Researcher: The target is a bacteriophage protein, or possibly one domain of it, and the binder is an antibody Fv.

Target sequence: MDTNTFTKGIYTAKAHTRKADGGQFEGYVILTRDEGDTPDNTVYEVGATSSSEEEAFEEAKALAHRILGEIEL

Starting antibody: VH: EVQLVESGGGVVQPGGSLRLSCVASGFTFSRFAMNWVRQAPGKGLEWVAFVSYDGSNKYYAESVRGRFTISRDDSKNTVFLQMDSLRPEDTAIYYCAKDTRVNASSGGRGYLQHWGQGTLVTVSS VL: QSALTQPASVSGSPGQSITISCTGTTSDIGGYDYVSWYQQHPGKAPKAIIFDVSIRLSGISNRFSGSKFGNTASLTISGLQAEDEADYYCAAKGKGDSSLFGGGTKVTVL

The two are predicted to dock like this:
Amino acid sequence: MDTNTFTKGIYTAKAHTRKADGGQFEGYVILTRDEGDTPDNTVYEVGATSSSEEEAFEEAKALAHRILGEIEL
Amino acid sequence: EVQLVESGGGVVQPGGSLRLSCVASGFTFSRFAMNWVRQAPGKGLEWVAFVSYDGSNKYYAESVRGRFTISRDDSKNTVFLQMDSLRPEDTAIYYCAKDTRVNASSGGRGYLQHWGQGTLVTVSS
Amino acid sequence: QSALTQPASVSGSPGQSITISCTGTTSDIGGYDYVSWYQQHPGKAPKAIIFDVSIRLSGISNRFSGSKFGNTASLTISGLQAEDEADYYCAAKGKGDSSLFGGGTKVTVL
């Protein structure tokens, strides 16, 4: 099981990082709602950047949990 | 389901104007930035314009800067492209496309999962 | 503003792997991970397949993969199938908040 992937019903939240401006890293979450052949994707960005990719990733995972926690099944 | 429906294309003479509309449904329109992307006949894709989710930031390709204006009306779930001083090289299918990011303010960092079917603009004498 | 460079065409036989390159500069592909890939069948609107260099969108076959090295991003299609015959475009962040598309690559399945 991937340590970056969290699920609730038809929703899957996957934490990611990317290289951003100024050599910084930004965490973000791709939320997928899978109801058929063409899943819908939404990107939520942490917003804050970090010089540490690992810290940005931990922020993304925390965001994923918050997003899923607010979804009603 | 997300749907984007462009309209307003047509045939105009060089120097003319057109206003394109893109009506959106199936998502909370006010939370997402919108883009226009065009494709000349037999050619590739060219990004044209971006408007942020709240309308506060607008960005344009150099080829259209000063001639095209992007805008949005959230009460109508609609993004617009006002095209002035049209040239033959503006002839293309114009697509609107939804930015996948929530509350995006910056351009070039978006990913375009949802596209309309496009509207044809032909600029010829 | 320079476009991203893609080969005009790439071909392969069913079951083989092909790779499409997308070359830019340090100002776009080299400096940032805002690289995406789009598939377009004739008469259709483009369909997003890859975000952020290598992230395959849900619902996209795992036969599609993306990577980047230096100023060049690559899209690889393994297990080539007839339905993969389409035009493919890379896209990246340009200067400021502009967006760039590559010129497109026609994939032919032999």

Where does the antibody sit?

Modeller: On the target's strands around H16 to D21, Y28 to T32 and T42 to E45, and on its loop from P39 to N41. Heavy CDR3 pairs backbones with target V43, while light CDR1 and CDR2 reach target R18 and D21. All structures and binding effects here are a model's predictions, not measurements. Numbering is sequential along each chain. Antibody residues are marked heavy or light, and all others are the target's.

Researcher: With the start as the running best, what about light G31->F/L57->W? The glycine only grazes K19, and the leucine N41.

Modeller: Predicted binding is weaker. Light W57 lies against N41 and V43, and light F31 just brushes D21. Heavy Q113 and H114 lose hydrogen bonds to the P39 to N41 loop, so the added bulk may disturb its fit.

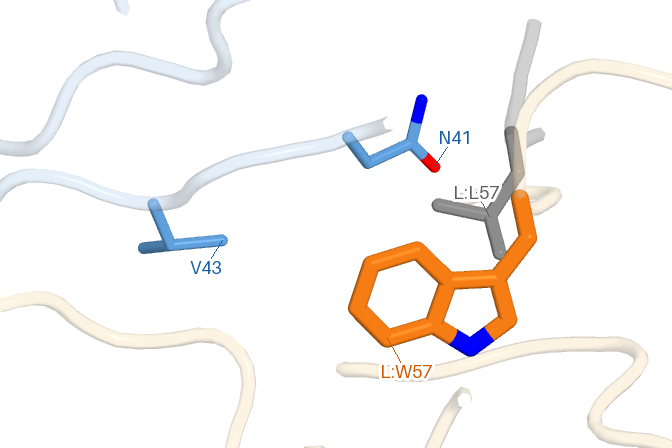
Light L57->W beside target N41 and V43, with the old side chain gray, the new one orange and the target's residues blue. These views use one predicted model apiece and draw its polar contacts as dashes; the text follows the consensus of the predictions, so the two can differ.

Researcher: Heavy T100->E/V102->F? Both residues make backbone hydrogen bonds with V43. The threonine also rests against N41 to V43, the valine against Y44.

Modeller: This is expected to hurt. The backbone bonds survive and heavy F102 still meets Y44, but heavy E100 brings a negative charge near D40, and heavy Q113 loses contacts with the loop. Repulsion is plausible, though the mutations aren't separated.

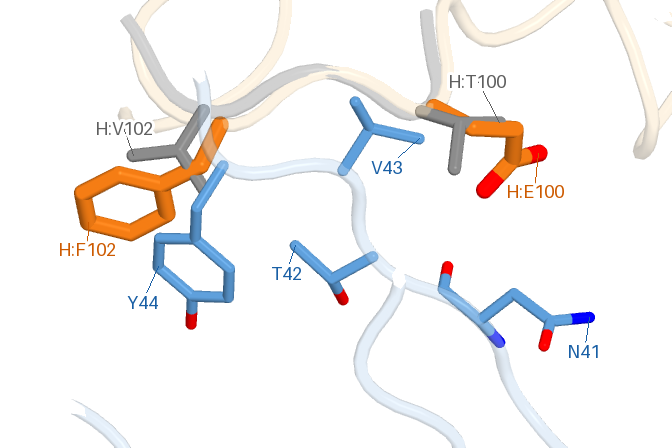
Heavy T100->E/V102->F with target N41, T42, V43 and Y44.

Researcher: Heavy R31 has only a glancing contact with Y44, and heavy Y111 with R18. What does heavy R31->Y/Y111->L do?

Modeller: It comes out far behind in the prediction. The antibody shifts: heavy Y31 bonds to E70, heavy L111 meets V43 and E45, and the backbone of heavy T100 pairs with E45 instead of V43. That slip along the strand may be the cost.

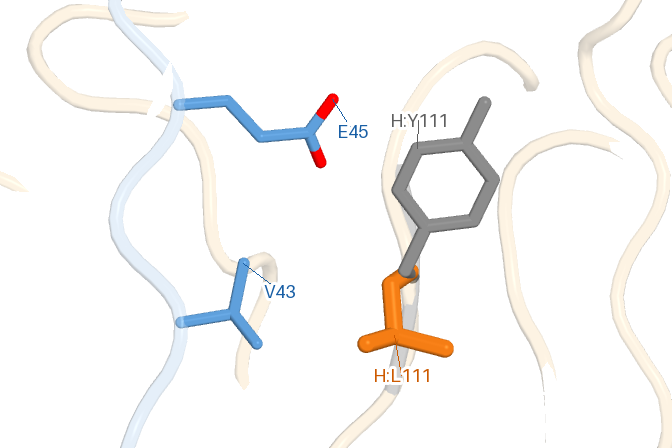
Heavy Y111->L near target V43 and E45, with the old binder overlaid on the new pose.

Researcher: And light D33->Y/S58->R? The aspartate hydrogen-bonds to the K19 backbone, while the serine bonds to T32 and touches P39.

Modeller: Predicted binding is much weaker, and the model cannot place the antibody reliably. Both mutations replace small hydrogen-bonding side chains with large ones, but there are no trustworthy contacts to say which matters.

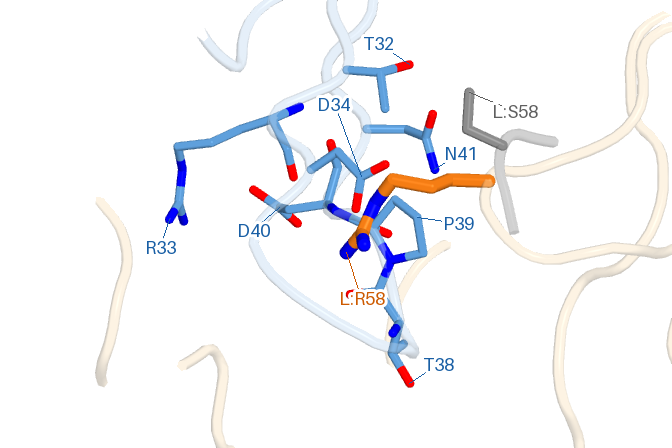
Light S58->R overlaid on the earlier pose, near target T32 to D34 and T38 to N41.

Researcher: Take heavy T100->W/light D33->W. The threonine lies along N41 to V43, and the aspartate holds the K19 backbone.

Modeller: The mutant is predicted to bind far worse. Light W33 leans on K19 without the hydrogen bond. Heavy W100 keeps the V43 pairing, but heavy Q113 loses bonds to P39 and N41. Crowding at the loop, the missing K19 bond or both could be responsible.

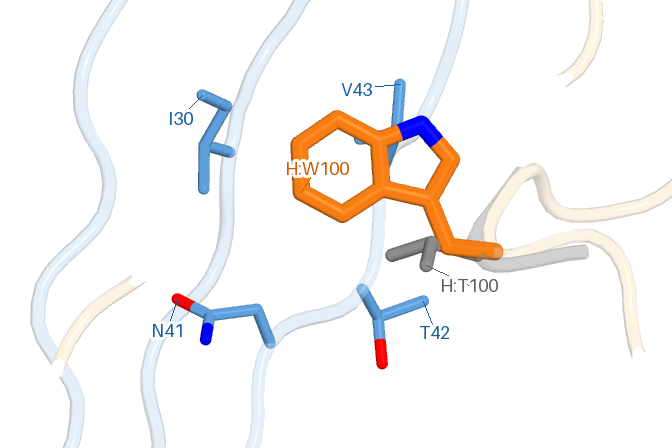
Heavy T100->W with target I30, N41, T42 and V43.

Researcher: How about light G31->Q/Y32->R? The glycine is at the fringe by K19, and the tyrosine covers A20 and hydrogen-bonds to D21.

Modeller: Predicted binding is stronger, and this becomes the running best. Light R32 forms a salt bridge with D21, while light Q31 skims K19 to D21. Heavy R109 also gains a bridge to E26, though it nears the positive R18. Better charge pairing may contribute, but neither mutation can be credited alone.

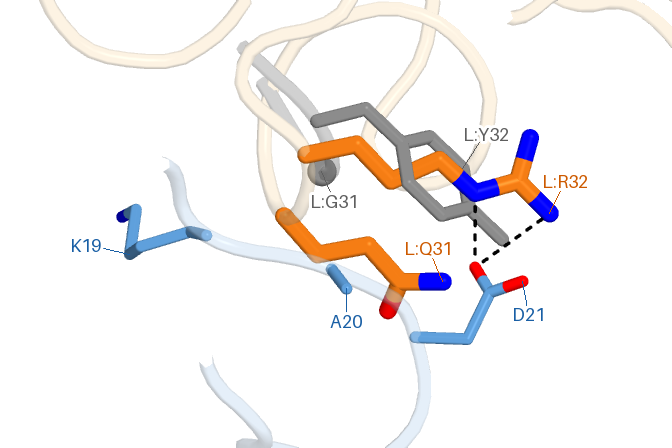
Light G31->Q/Y32->R with target K19, A20 and D21.

Researcher: On that design, heavy T100->Q/light S58->Y? The threonine now has just its backbone bond to V43, and the serine still meets T32 and P39.

Modeller: The pair is predicted to be beneficial and joins the running best. Heavy Q100 keeps the V43 pairing and adds hydrogen bonds to D40 and the N41 backbone. Light Y58 lies against T32 and P39, its backbone bonding to N41. Glutamine may suit this acidic loop because it can donate hydrogen bonds without glutamate's charge or tryptophan's bulk, though the tyrosine could account for the gain too.

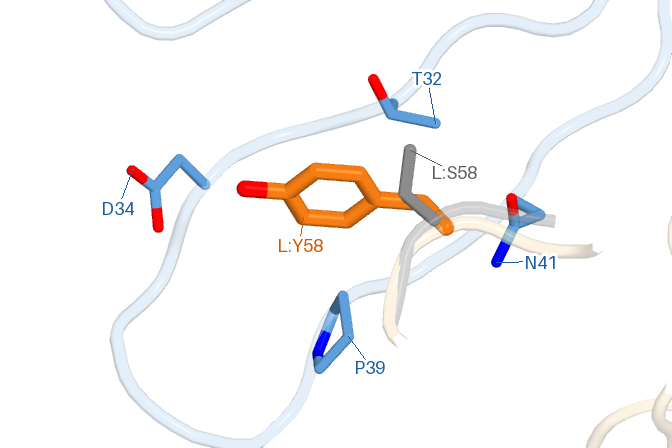
Light S58->Y with target T32, D34, P39 and N41.

Researcher: What about heavy Y111->L by itself? In the running best, that tyrosine hydrogen-bonds to R18 and contacts V43.

Modeller: It comes out ahead in the prediction and is carried forward. The leucine hardly reaches N41 and V43, but light Y34 now meets A20, and light F51 and I55 meet Y28. A smaller side chain may let the light chain settle closer. The earlier setback with this leucine could reflect its partner, heavy R31->Y, or the different background.

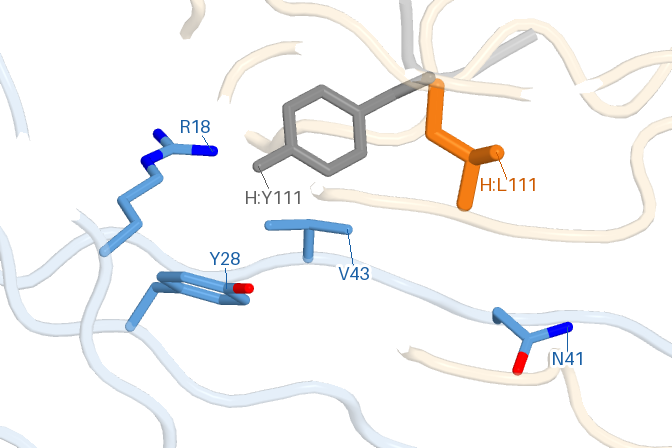
Heavy Y111->L with target R18, Y28, N41 and V43.

Researcher: Light D52 makes a salt bridge with R18 and a hydrogen bond with Y28. What happens with light D52->L?

Modeller: That is predicted to be strongly deleterious, and no dependable binding position emerges. Leucine is similar in size but can make neither interaction, which suggests the carboxylate anchors this patch.

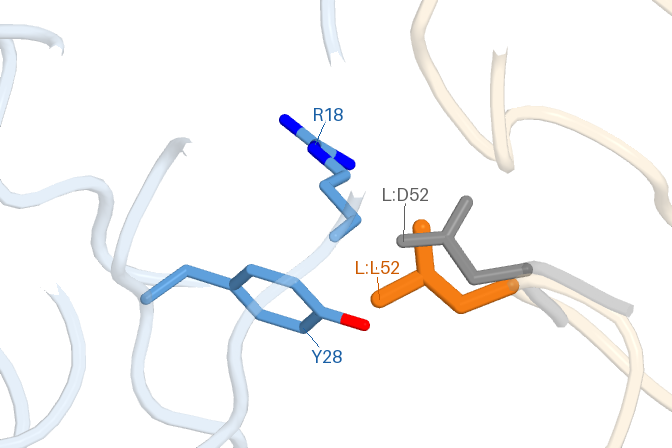
Light D52->L overlaid on the earlier pose, beside target R18 and Y28.

Researcher: And light R32->D, replacing the arginine that bridges to D21?

Modeller: It is predicted to be about neutral, so the arginine stays. Light D32 rests on A20, near the like charge of D21, and light Q31 picks up a hydrogen bond to D21. That may compensate. Either way, this salt bridge looks dispensable.

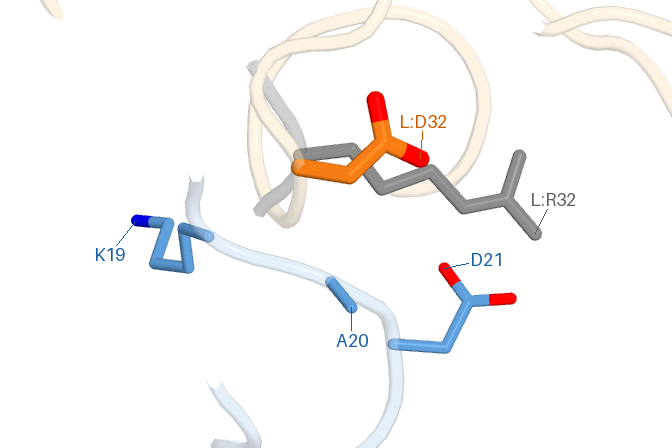
Light R32->D with target K19, A20 and D21.

Researcher: Consider light D33->G/L57->N. The aspartate lies along R18 and K19, bonding to the K19 backbone through its side chain and its own backbone. The leucine touches N41.

Modeller: This is expected to hurt badly. Light G33 retains only the backbone bond, light N57 scarcely meets N41, and heavy Q100 loses its bond to D40. The two mutations probably loosen both ends of the site, in unknown proportions.

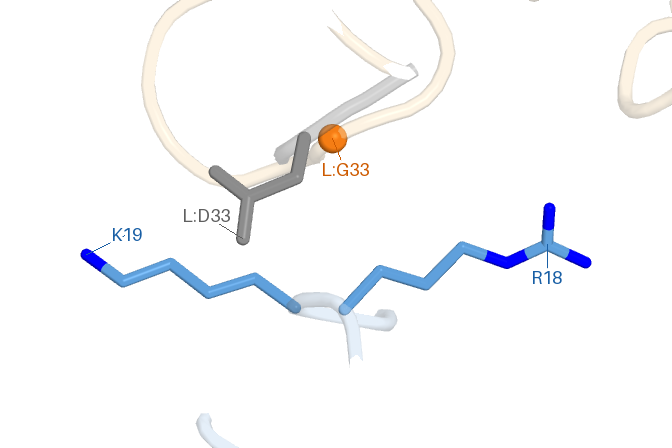
Light D33->G with target R18 and K19.

Researcher: Light R32->M/Y34->L? The arginine pairs with D21, and the tyrosine contacts R18 and A20 and hydrogen-bonds to E26.

Modeller: Predicted binding is essentially unchanged, and the running best stands. Light M32 lies over A20 and D21, and light L34 stays against R18. Nonpolar contact seems able to stand in for the polar bonds here.

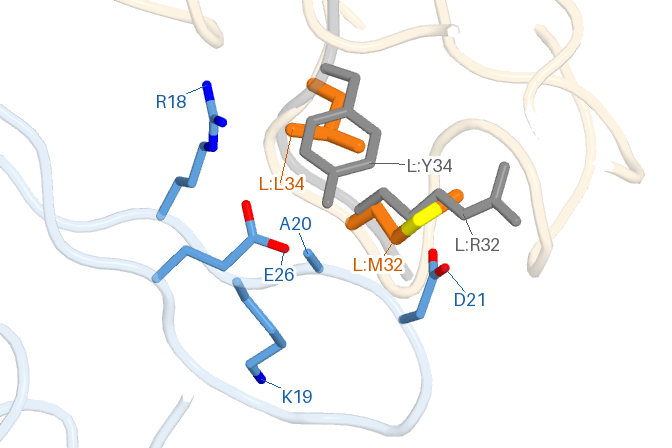
Light R32->M/Y34->L with target R18 to D21 and E26.

Researcher: Light I55 sits against H16, Y28 and I30. How does light I55->V fare?

Modeller: It comes out level in the prediction, so isoleucine remains. The shorter valine reaches only H16, while light D52 gains contact with Y28, perhaps making up the difference.

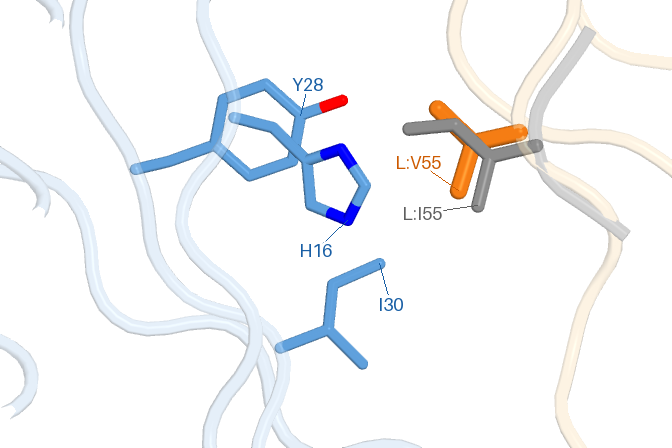
Light I55->V with target H16, Y28 and I30.

Researcher: What about light I55->R/Y58->H? The isoleucine covers that same patch. The tyrosine contacts T32 and P39, bonds to D34 and, through its backbone, to N41.

Modeller: The mutant is predicted to bind much worse. Light R55 hydrogen-bonds to H16 and Y28, but light H58 keeps only P39, and light K93 loses a salt bridge to D21. Losing the tyrosine's reach, or putting a charge on a largely nonpolar patch, could explain it.

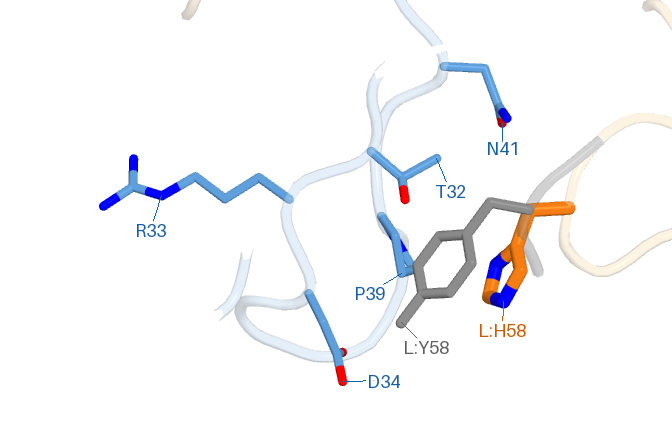
Light Y58->H with target T32, R33, D34, P39 and N41.

Researcher: And light L57->Y alone, where the leucine rests against N41?

Modeller: Predicted binding is far weaker. The tyrosine makes little contact with N41, heavy Q113 sits less snugly there, and light F51 moves from Y28 to I30. The ring may fit poorly, but these modest changes don't fully explain so large a drop.

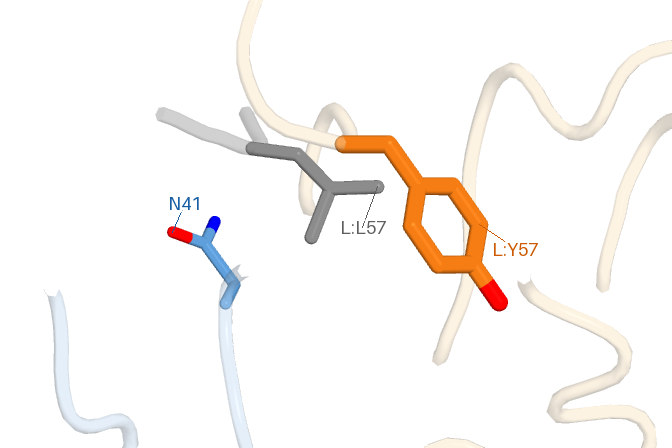
Light L57->Y beside target N41.

Researcher: What of light Y34->K/Y58->V? The first tyrosine meets R18, A20 and E26, the second T32, D34, P39 and N41.

Modeller: It falls far behind in the prediction, and the antibody moves. Light K34 bridges to E26 and E45 but sits near the positive R18. Light V58 meets I30 and N41, and heavy Q100 loses its bonds to D40, N41 and V43. The new salt bridges apparently cannot repay the lost grip on the loop and strand.

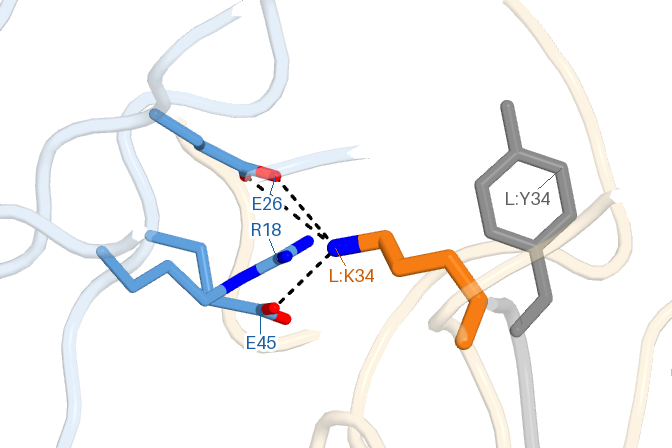
Light Y34->K near target R18, E26 and E45, with the old binder overlaid on the new pose.

Researcher: Which design is best overall?

Modeller: The one with heavy T100->Q/Y111->L and light G31->Q/Y32->R/S58->Y. It is predicted to bind far better than the start, with a confidently modelled interface.

Final antibody: VH: EVQLVESGGGVVQPGGSLRLSCVASGFTFSRFAMNWVRQAPGKGLEWVAFVSYDGSNKYYAESVRGRFTISRDDSKNTVFLQMDSLRPEDTAIYYCAKDQRVNASSGGRGLLQHWGQGTLVTVSS VL: QSALTQPASVSGSPGQSITISCTGTTSDIGQRDYVSWYQQHPGKAPKAIIFDVSIRLYGISNRFSGSKFGNTASLTISGLQAEDEADYYCAAKGKGDSSLFGGGTKVTVL

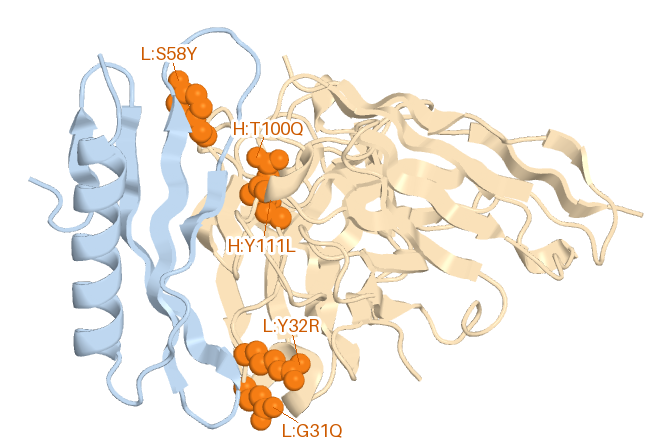
The whole final complex, with the target pale blue, the binder pale orange and side chains that differ from the start as orange spheres.

Researcher: So what does this target want from a binder?

Modeller: The predictions favor heavy CDR3 keeping its backbone pairing with V43, while polar side chains at heavy Q100, Q113 and H114 hold D40 and N41. They favor a carboxylate at light D52 facing R18 and Y28, and leucine over tyrosine at heavy 111 and light 57. Light D33 at the K19 backbone and light Y58 across T32 and P39 also look worth keeping, though that evidence comes from paired mutations. Light 55 accepts isoleucine or valine, light 34 tolerates leucine, and light 32 takes positive, negative or nonpolar side chains.

They disfavor a nonpolar side chain at light 52 and an aromatic ring at light 57. More tentatively, they argue against acid or great bulk at heavy 100, positive charge at light 34, 55 or 58, and changes that pull heavy CDR3 out of register with V43.